# Tuning a minibinder against a peptidyl-prolyl cis-trans isomerase

The target is a peptidyl-prolyl cis-trans isomerase.

Target sequence: MGSLVLELYWKHAPKTCKNFAELSRRGYYNGTKFHRIIKDFMIQGGDPTGTGRGGASIYGKQFEDELHPELKFTGAGILAMANAGPDTNGSQFFITLAPTQWLDGKHTIFGRVCQDSRQELCGFKHHPKTPGFR

Starting binder: MDDDDDEDVIVYISNPKPIKFDEENEILIVKLEYKFKPSKKSKKNKEEAEEYIKEAEEIMKKLKKNQ

Backbone model:
Amino acid sequence: MGSLVLELYWKHAPKTCKNFAELSRRGYYNGTKFHRIIKDFMIQGGDPTGTGRGGASIYGKQFEDELHPELKFTGAGILAMANAGPDTNGSQFFITLAPTQWLDGKHTIFGRVCQDSRQELCGFKHHPKTPGFR
Amino acid sequence: MDDDDDEDVIVYISNPKPIKFDEENEILIVKLEYKFKPSKKSKKNKEEAEEYIKEAEEIMKKLKKNQ
Repeated sequence: MGSLVLELYWKHAPKTCKNFAELSRRGYYNGTKFHRIIKDFMIQGGDPTGTGRGGASIYGKQFEDELHPELKFTGAGILAMANAGPDTNGSQFFITLAPTQWLDGKHTIFGRVCQDSRQELCGFKHHPKTPGFR
Repeated sequence: MDDDDDEDVIVYISNPKPIKFDEENEILIVKLEYKFKPSKKSKKNKEEAEEYIKEAEEIMKKLKKNQ
């Protein structure tokens, strides 16, 4: 039906990016749903149970945040980990639909939706519309 | 109309797939595929299901537009 191209910030959040990539490789996310969709806020998924209370990381049930002051919830298309408080990352993630500055410093930002509709330009140096770096 | 499914439209994802690593910027490029399906509630109310499918499509279009 459709696709998104995601850019994962390996430099800033290597542990979180490894978790996402390895869970993907294991088929952990296959057939899961965006179980929480809130217009003008975000879409949230990555829970194999579909309940909003499930999911585990490759490191165990939960792992520590990877927070960086230069990464902020400045706009739509920011990829971040859902959590239940500090250092409670499992498998659930969300993608913003608008700026969500009240989340700054509370969720690991580990990527973005590619700003360029041409996939071969994703990750291109000096992209002026990169969310989370402004 | 008090049935409390979280959504009348369900967005299912396929397994995200790494497609390349940008070594200069240290960025892993991943492709995520998705499908819209009516929920159990939406199947009972065809007109409501069609409206909710349109809303979900608009959400995903916003993500692509705001890239």

All structures and effects on binding here are computational predictions, not measurements.

## Step 1

Q: The first baseline is the starting binder. Its strand residues S14 and E33 graze target N30 and G2/S3, respectively, and its helical K62 forms a salt bridge with target D40. Is S14→E + E33→L + K62→R an improvement or a regression?

A: A predicted regression. The variant cannot be placed reliably on the target, so contacts offer no explanation.

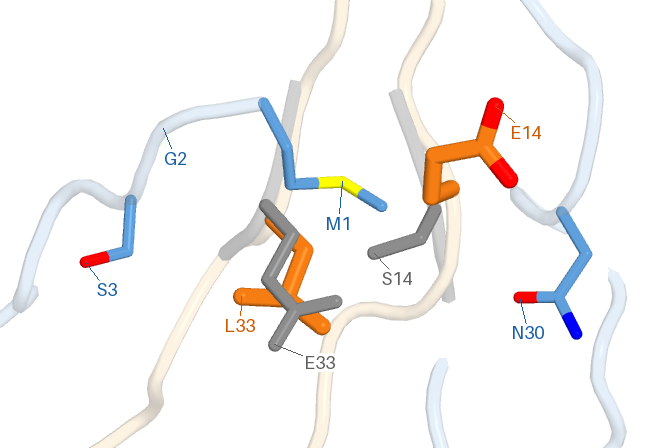
E33→L and S14→E near target G2, S3 and N30, with old side chains gray, new ones orange and target residues blue. Dashes in these pictures mark polar contacts in a single prediction; only those that persist from model to model count as bonds in the text.

## Step 2

Q: On the binder's strands, P16 rests against target F20, S24 and Y29, I27 against target E7, and L28 against target L8 and W10. Does P16→L + I27→K + L28→H make the association less stable?

A: No, predicted stability is about the same, and the baseline stays. Binder L16 adds a backbone hydrogen bond to target N30, and K27 a salt bridge to target E7. Binder H28 stops packing against target L8, and E26 loses its backbone bond to target W10. Gains and losses may cancel.

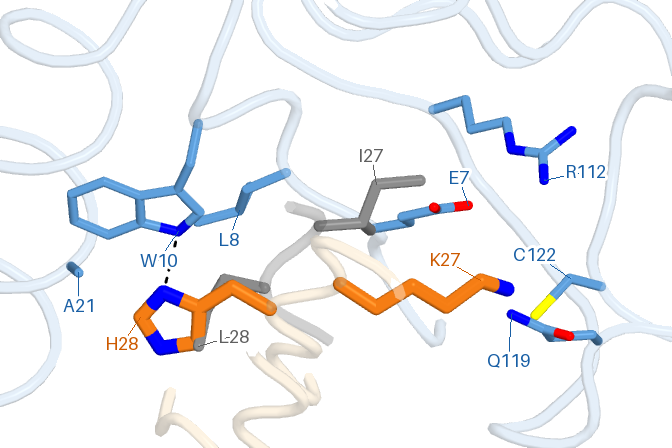
L28→H and I27→K near target E7, L8 and W10.

## Step 3

Q: Binder loop residue N25 hydrogen-bonds to target G123, while V30 and F36 on the second strand touch target L8 and M1. Is N25→Q + V30→Y + F36→Y better, worse or the same?

A: Worse in the prediction, with no dependable binding geometry. Tyrosine may be too bulky at position 30, whose backbone pairs with target L6.

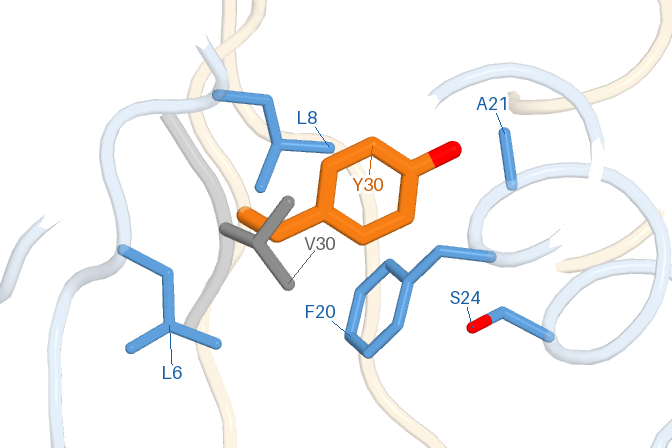
V30→Y near target L6, L8 and F20.

## Step 4

Q: Binder L28 contacts target L8 and W10, Y34 lies along target G2 to L4, and helical L63 nestles among target L4, I43, I95 and L97. Does the L28→M + Y34→V + L63→I variant bind more tightly?

A: No; predicted binding is weaker, and the placement is uncertain. All three replacements are hydrophobic, which suggests that shape matters too.

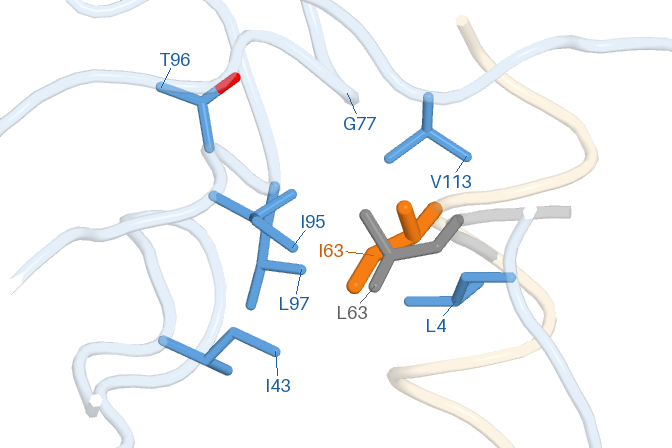
L63→I near target L4, I43, I95 and L97.

## Step 5

Q: Binder L28 and L32 pair with the backbones of target L8 and L4, their side chains meeting target L8, W10 and L6. Is L28→I + L32→F an improvement or a regression?

A: A computed regression, without a clear arrangement on the target. Branching near the backbone or a larger ring may fit these leucine sites poorly.

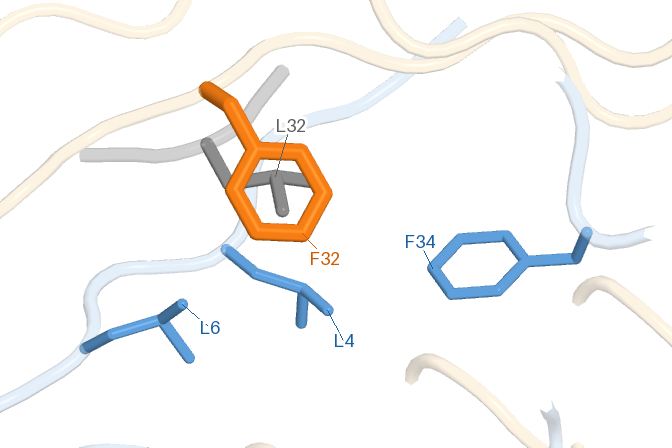
L32→F near target L4, L6 and F34.

## Step 6

Q: On the binder's first strand, V11 pairs with and leans against target F34, and K20 brushes target Q119, E120 and C122. Its helical K64 touches target L4. Does V11→S + K20→N + K64→F destabilize the association?

A: Yes, the modelled association is far less stable, and its contacts are unclear. Polar serine may cover target F34 poorly, though the other mutations could contribute.

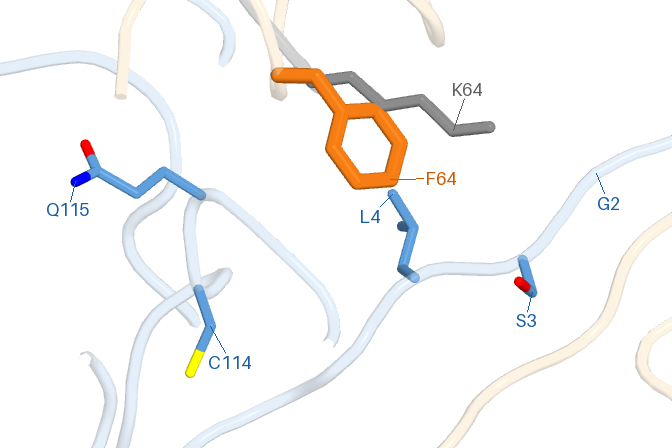
K64→F near target L4, C114 and Q115.

## Step 7

Q: On the binder's strands, N15 hydrogen-bonds to the backbone of target S24, E33 skims target G2 and S3, and F36 touches target M1. Is N15→D + E33→L + F36→G better, worse or the same?

A: Predicted to be far worse, with no trustworthy placement. Aspartate lacks asparagine's hydrogen-bond donor, and glycine can loosen a strand; either might matter.

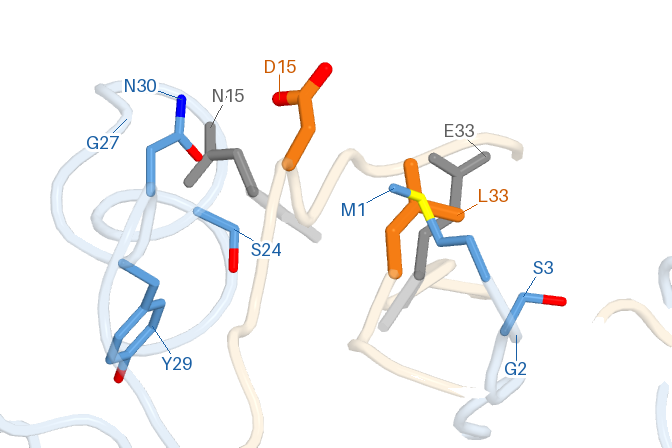
N15→D and E33→L near target G2, S3, S24 and N30.

## Step 8

Q: Binder E26 pairs with target W10 and touches target K11, L32 sits against target L6, and K62 forms a salt bridge with target D40. Does E26→D + L32→Q + K62→R tighten binding?

A: No; expected binding is much weaker, and the geometry is unresolved. A plausible cause is polar glutamine facing a hydrophobic surface.

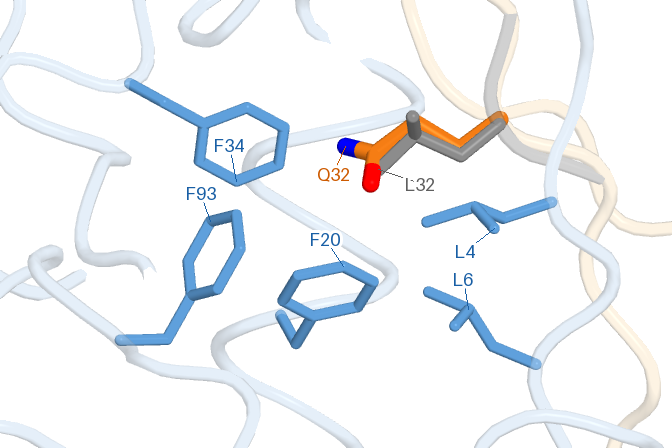
L32→Q near target L4, L6, F34 and F93.

## Step 9

Q: Binder K20 only brushes the target, loop residue E24 makes no lasting contact, and L32 meets target L6. Is K20→S + E24→Q + L32→Q an improvement or a regression?

A: A large predicted regression, again without reliable contacts. Two large setbacks share L32→Q, suggesting a need for a nonpolar side chain there, although neither isolates it.

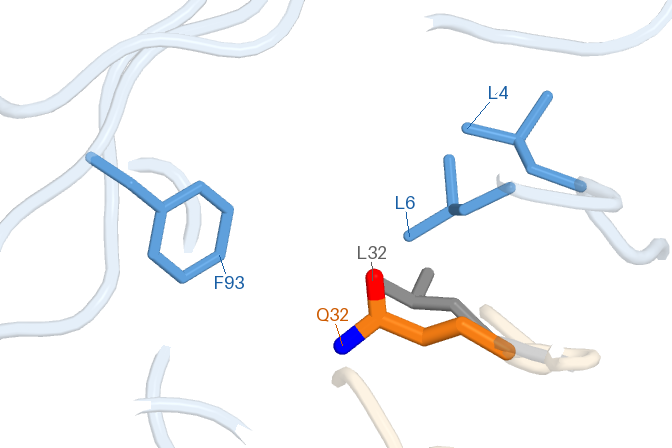
L32→Q near target L4, L6 and F93.

## Step 10

Q: Binder E26 contacts target W10 and K11, L63 occupies the patch around target I95, and terminal Q67 has no regular partner. Does E26→G + L63→I + Q67→N make the association less stable?

A: Yes, computed stability falls, and the binder's position is doubtful. Glycine may fray the second strand, or isoleucine may suit the helix poorly, which would also fit step 4.

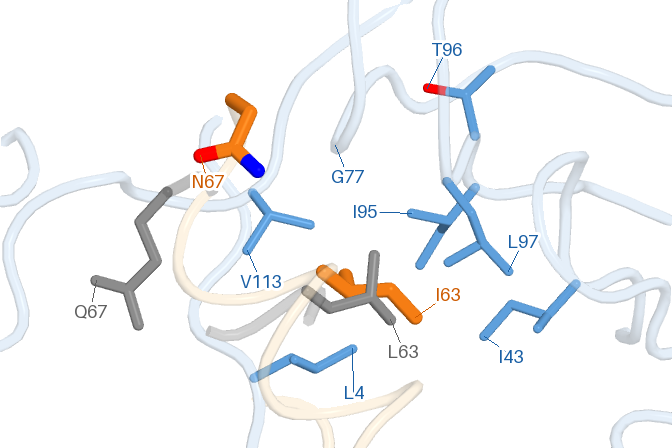
L63→I and Q67→N near target I95, L97 and V113.

## Step 11

Q: Binder I13 makes backbone bonds to target G31 and T32 and touches target F34, while L63 anchors the helix around target I95. Is I13→Y + L63→W better, worse or the same?

A: Worse, as modelled, with no settled arrangement. Large aromatic rings may crowd one or both sites.

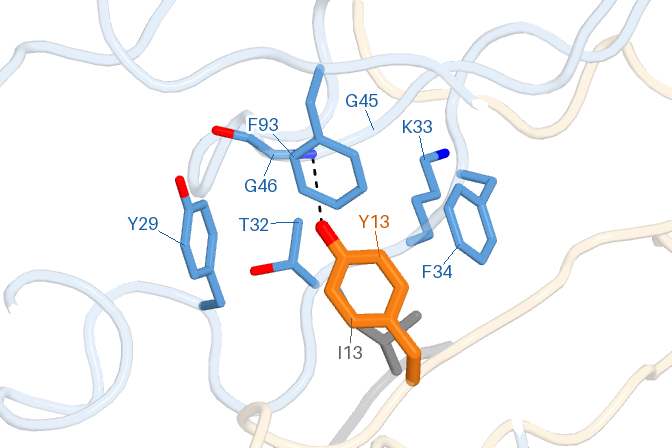
I13→Y near target Y29, T32, F34 and F93.

## Step 12

Q: Binder E7 lies in a loop without persistent target contact, and Y12 on the first strand rests against target K33. Does the E7→R + Y12→N variant bind more tightly?

A: No; binding is predicted to weaken, and the new contacts are uncertain. Asparagine may offer the target lysine too little packing surface.

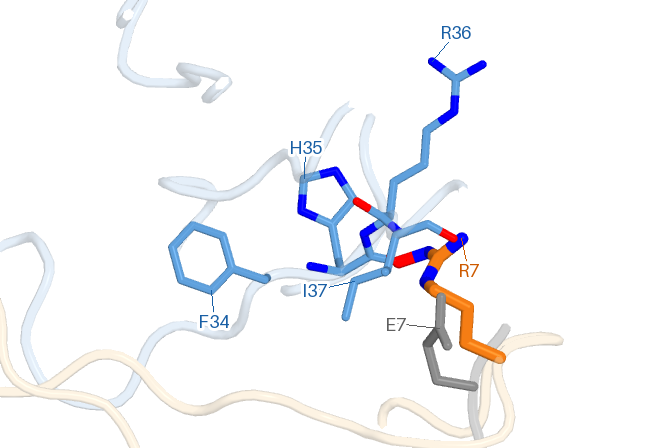
Binder E7→R near target H35, R36 and I37.

## Step 13

Q: Binder E7 has no regular partner, F36 touches target M1, and N66 in the tail grazes target A76 and Q115. Is E7→F + F36→L + N66→Y an improvement or a regression?

A: Neither; it is predicted to perform on par and is not kept. Binder F7 stays free, L36 loses target M1, and Y66 gains a backbone bond to target Q115. The M1 contact appears dispensable or replaceable.

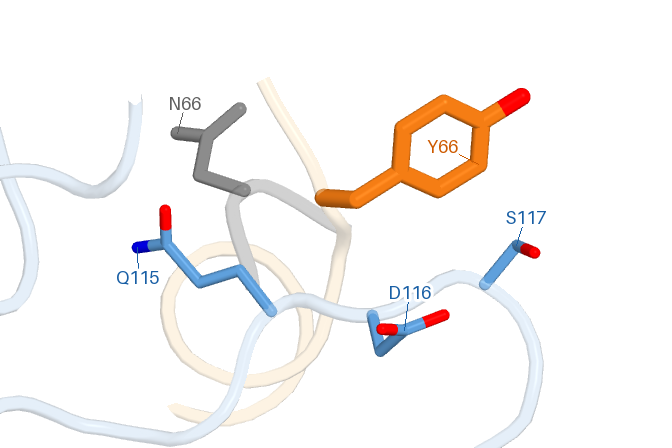
N66→Y near target Q115, D116 and S117, with the old binder overlaid on the new pose.

## Step 14

Q: The binder's own M1 makes no lasting contact, and I10 on its first strand leans against target K33. Does M1→Q + I10→G make the association less stable?

A: No, the predicted association becomes more stable, and this variant is the new baseline. Neither new residue holds the target, but binder I13 gains contacts with target Y29 and F93. Binder I29 loses target C122, and K62 loses its salt bridge. Glycine may let the strand settle closer, though its effect is not isolated.

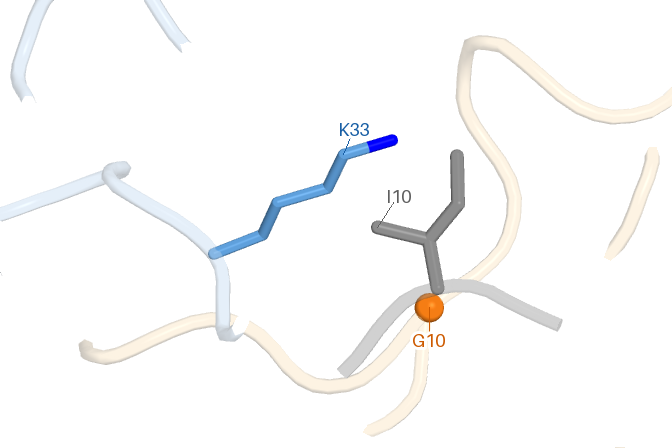
I10→G beside target K33.

## Step 15

Q: In this baseline, strand residue P16 touches target S24 and Y29. In the binder's loops, D4 is free and N25 skims target H127. Is D4→S + P16→V + N25→K better, worse or the same?

A: Better in the prediction, so all three mutations join the baseline. Binder V16 also reaches target F20, S4 stays free, and K25 brushes target F124. Binder L32 gains target F34, while K35 loses target M1. Valine may help because it favors strands and has the backbone NH that proline lacks.

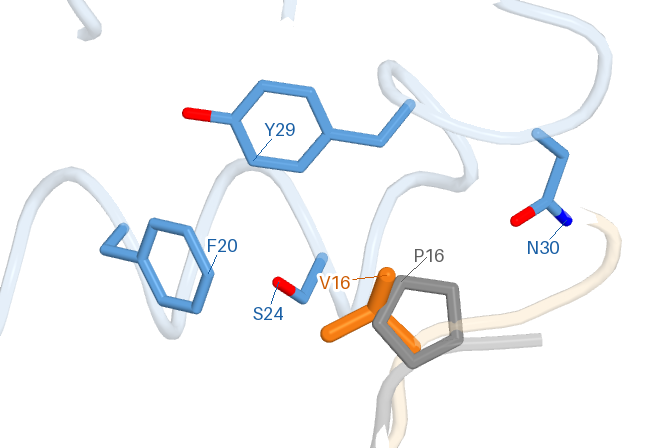
P16→V near target F20, S24 and Y29.

## Step 16

Q: Binder V11 pairs with and rests against target F34, and N66 grazes target Q115. Does V11→I + N66→S tighten binding?

A: No, predicted binding is essentially unchanged, and the baseline stays. The longer binder I11 also reaches target I37, but L32 loses target F34, perhaps an even trade.

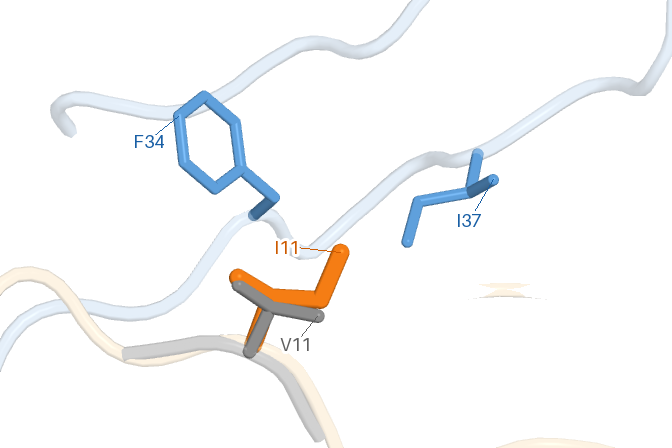
V11→I near target F34 and I37.

## Step 17

Q: Binder V16 touches target F20, S24 and Y29. On the second strand, E26 contacts target W10 and K11, and K31 meets target S3. Is V16→P + E26→D + K31→E an improvement or a regression?

A: A predicted regression. Binder D26 keeps its contacts and E31 adds a hydrogen bond to target S3, but P16 loses target F20 and L32 loses target F34. This mirrors step 15, supporting the inference that valine suits position 16 better than proline.

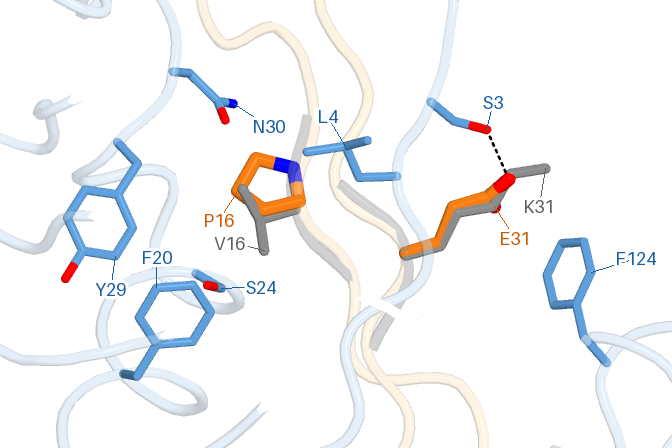
V16→P and K31→E near target S3, F20, S24 and Y29.

## Step 18

Q: Binder N15 now only brushes target N30, while Y34 pairs with target G2 and covers target G2 and S3. Does N15→S + Y34→N make the association less stable?

A: Yes, modelled stability drops. Binder S15 still brushes target N30, and N34 adds a hydrogen bond to target G2 but loses target S3. Binder I29 and M60 also lose target E7 and L4, respectively. The new bond and contacts gained with target M1 and F34 apparently do not compensate.

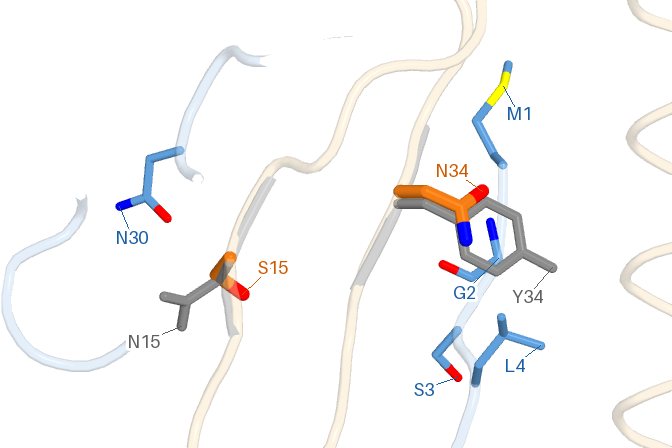
Y34→N and N15→S near target G2, S3 and N30.

## What this target wants

The best design comes from step 15 and carries M1→Q + D4→S + I10→G + P16→V + N25→K. Its predicted binding is far better than the start's, with moderate confidence in the interface.

Final binder: QDDSDDEDVGVYISNVKPIKFDEEKEILIVKLEYKFKPSKKSKKNKEEAEEYIKEAEEIMKKLKKNQ

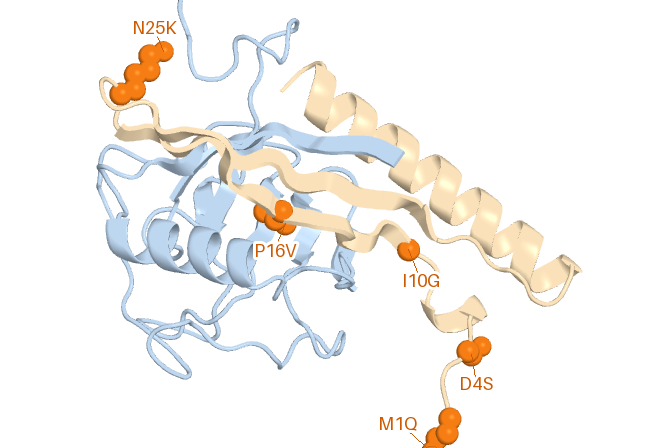
The final complex, with the target pale blue, the binder pale orange and side chains that differ from the start as orange spheres.

The predictions favor two binder strands that pair with the target's backbone and cover its hydrophobic surface. On the first, they favor modest aliphatic side chains: valine or isoleucine at 11 against target F34, I13 against target Y29, F34 and F93, and V16 against target F20. Binder Y12 supplies a ring beside target K33, while position 10 needs no side chain.

On the second strand, they favor L28, V30 and L32 over target W10, L8 and L6, with aromatic Y34 along target G2 and S3. The binder's helix adds nonpolar I59, M60 and L63 over target L4, I43, I95 and L97.

The predictions disfavor variants with polar residues at binder positions 11 or 32, large rings at 13, 30, 32 or 63, smaller replacements for Y12 or Y34, isoleucine at 63, or proline at 16. Because the mutations come in groups, each of these preferences remains an inference.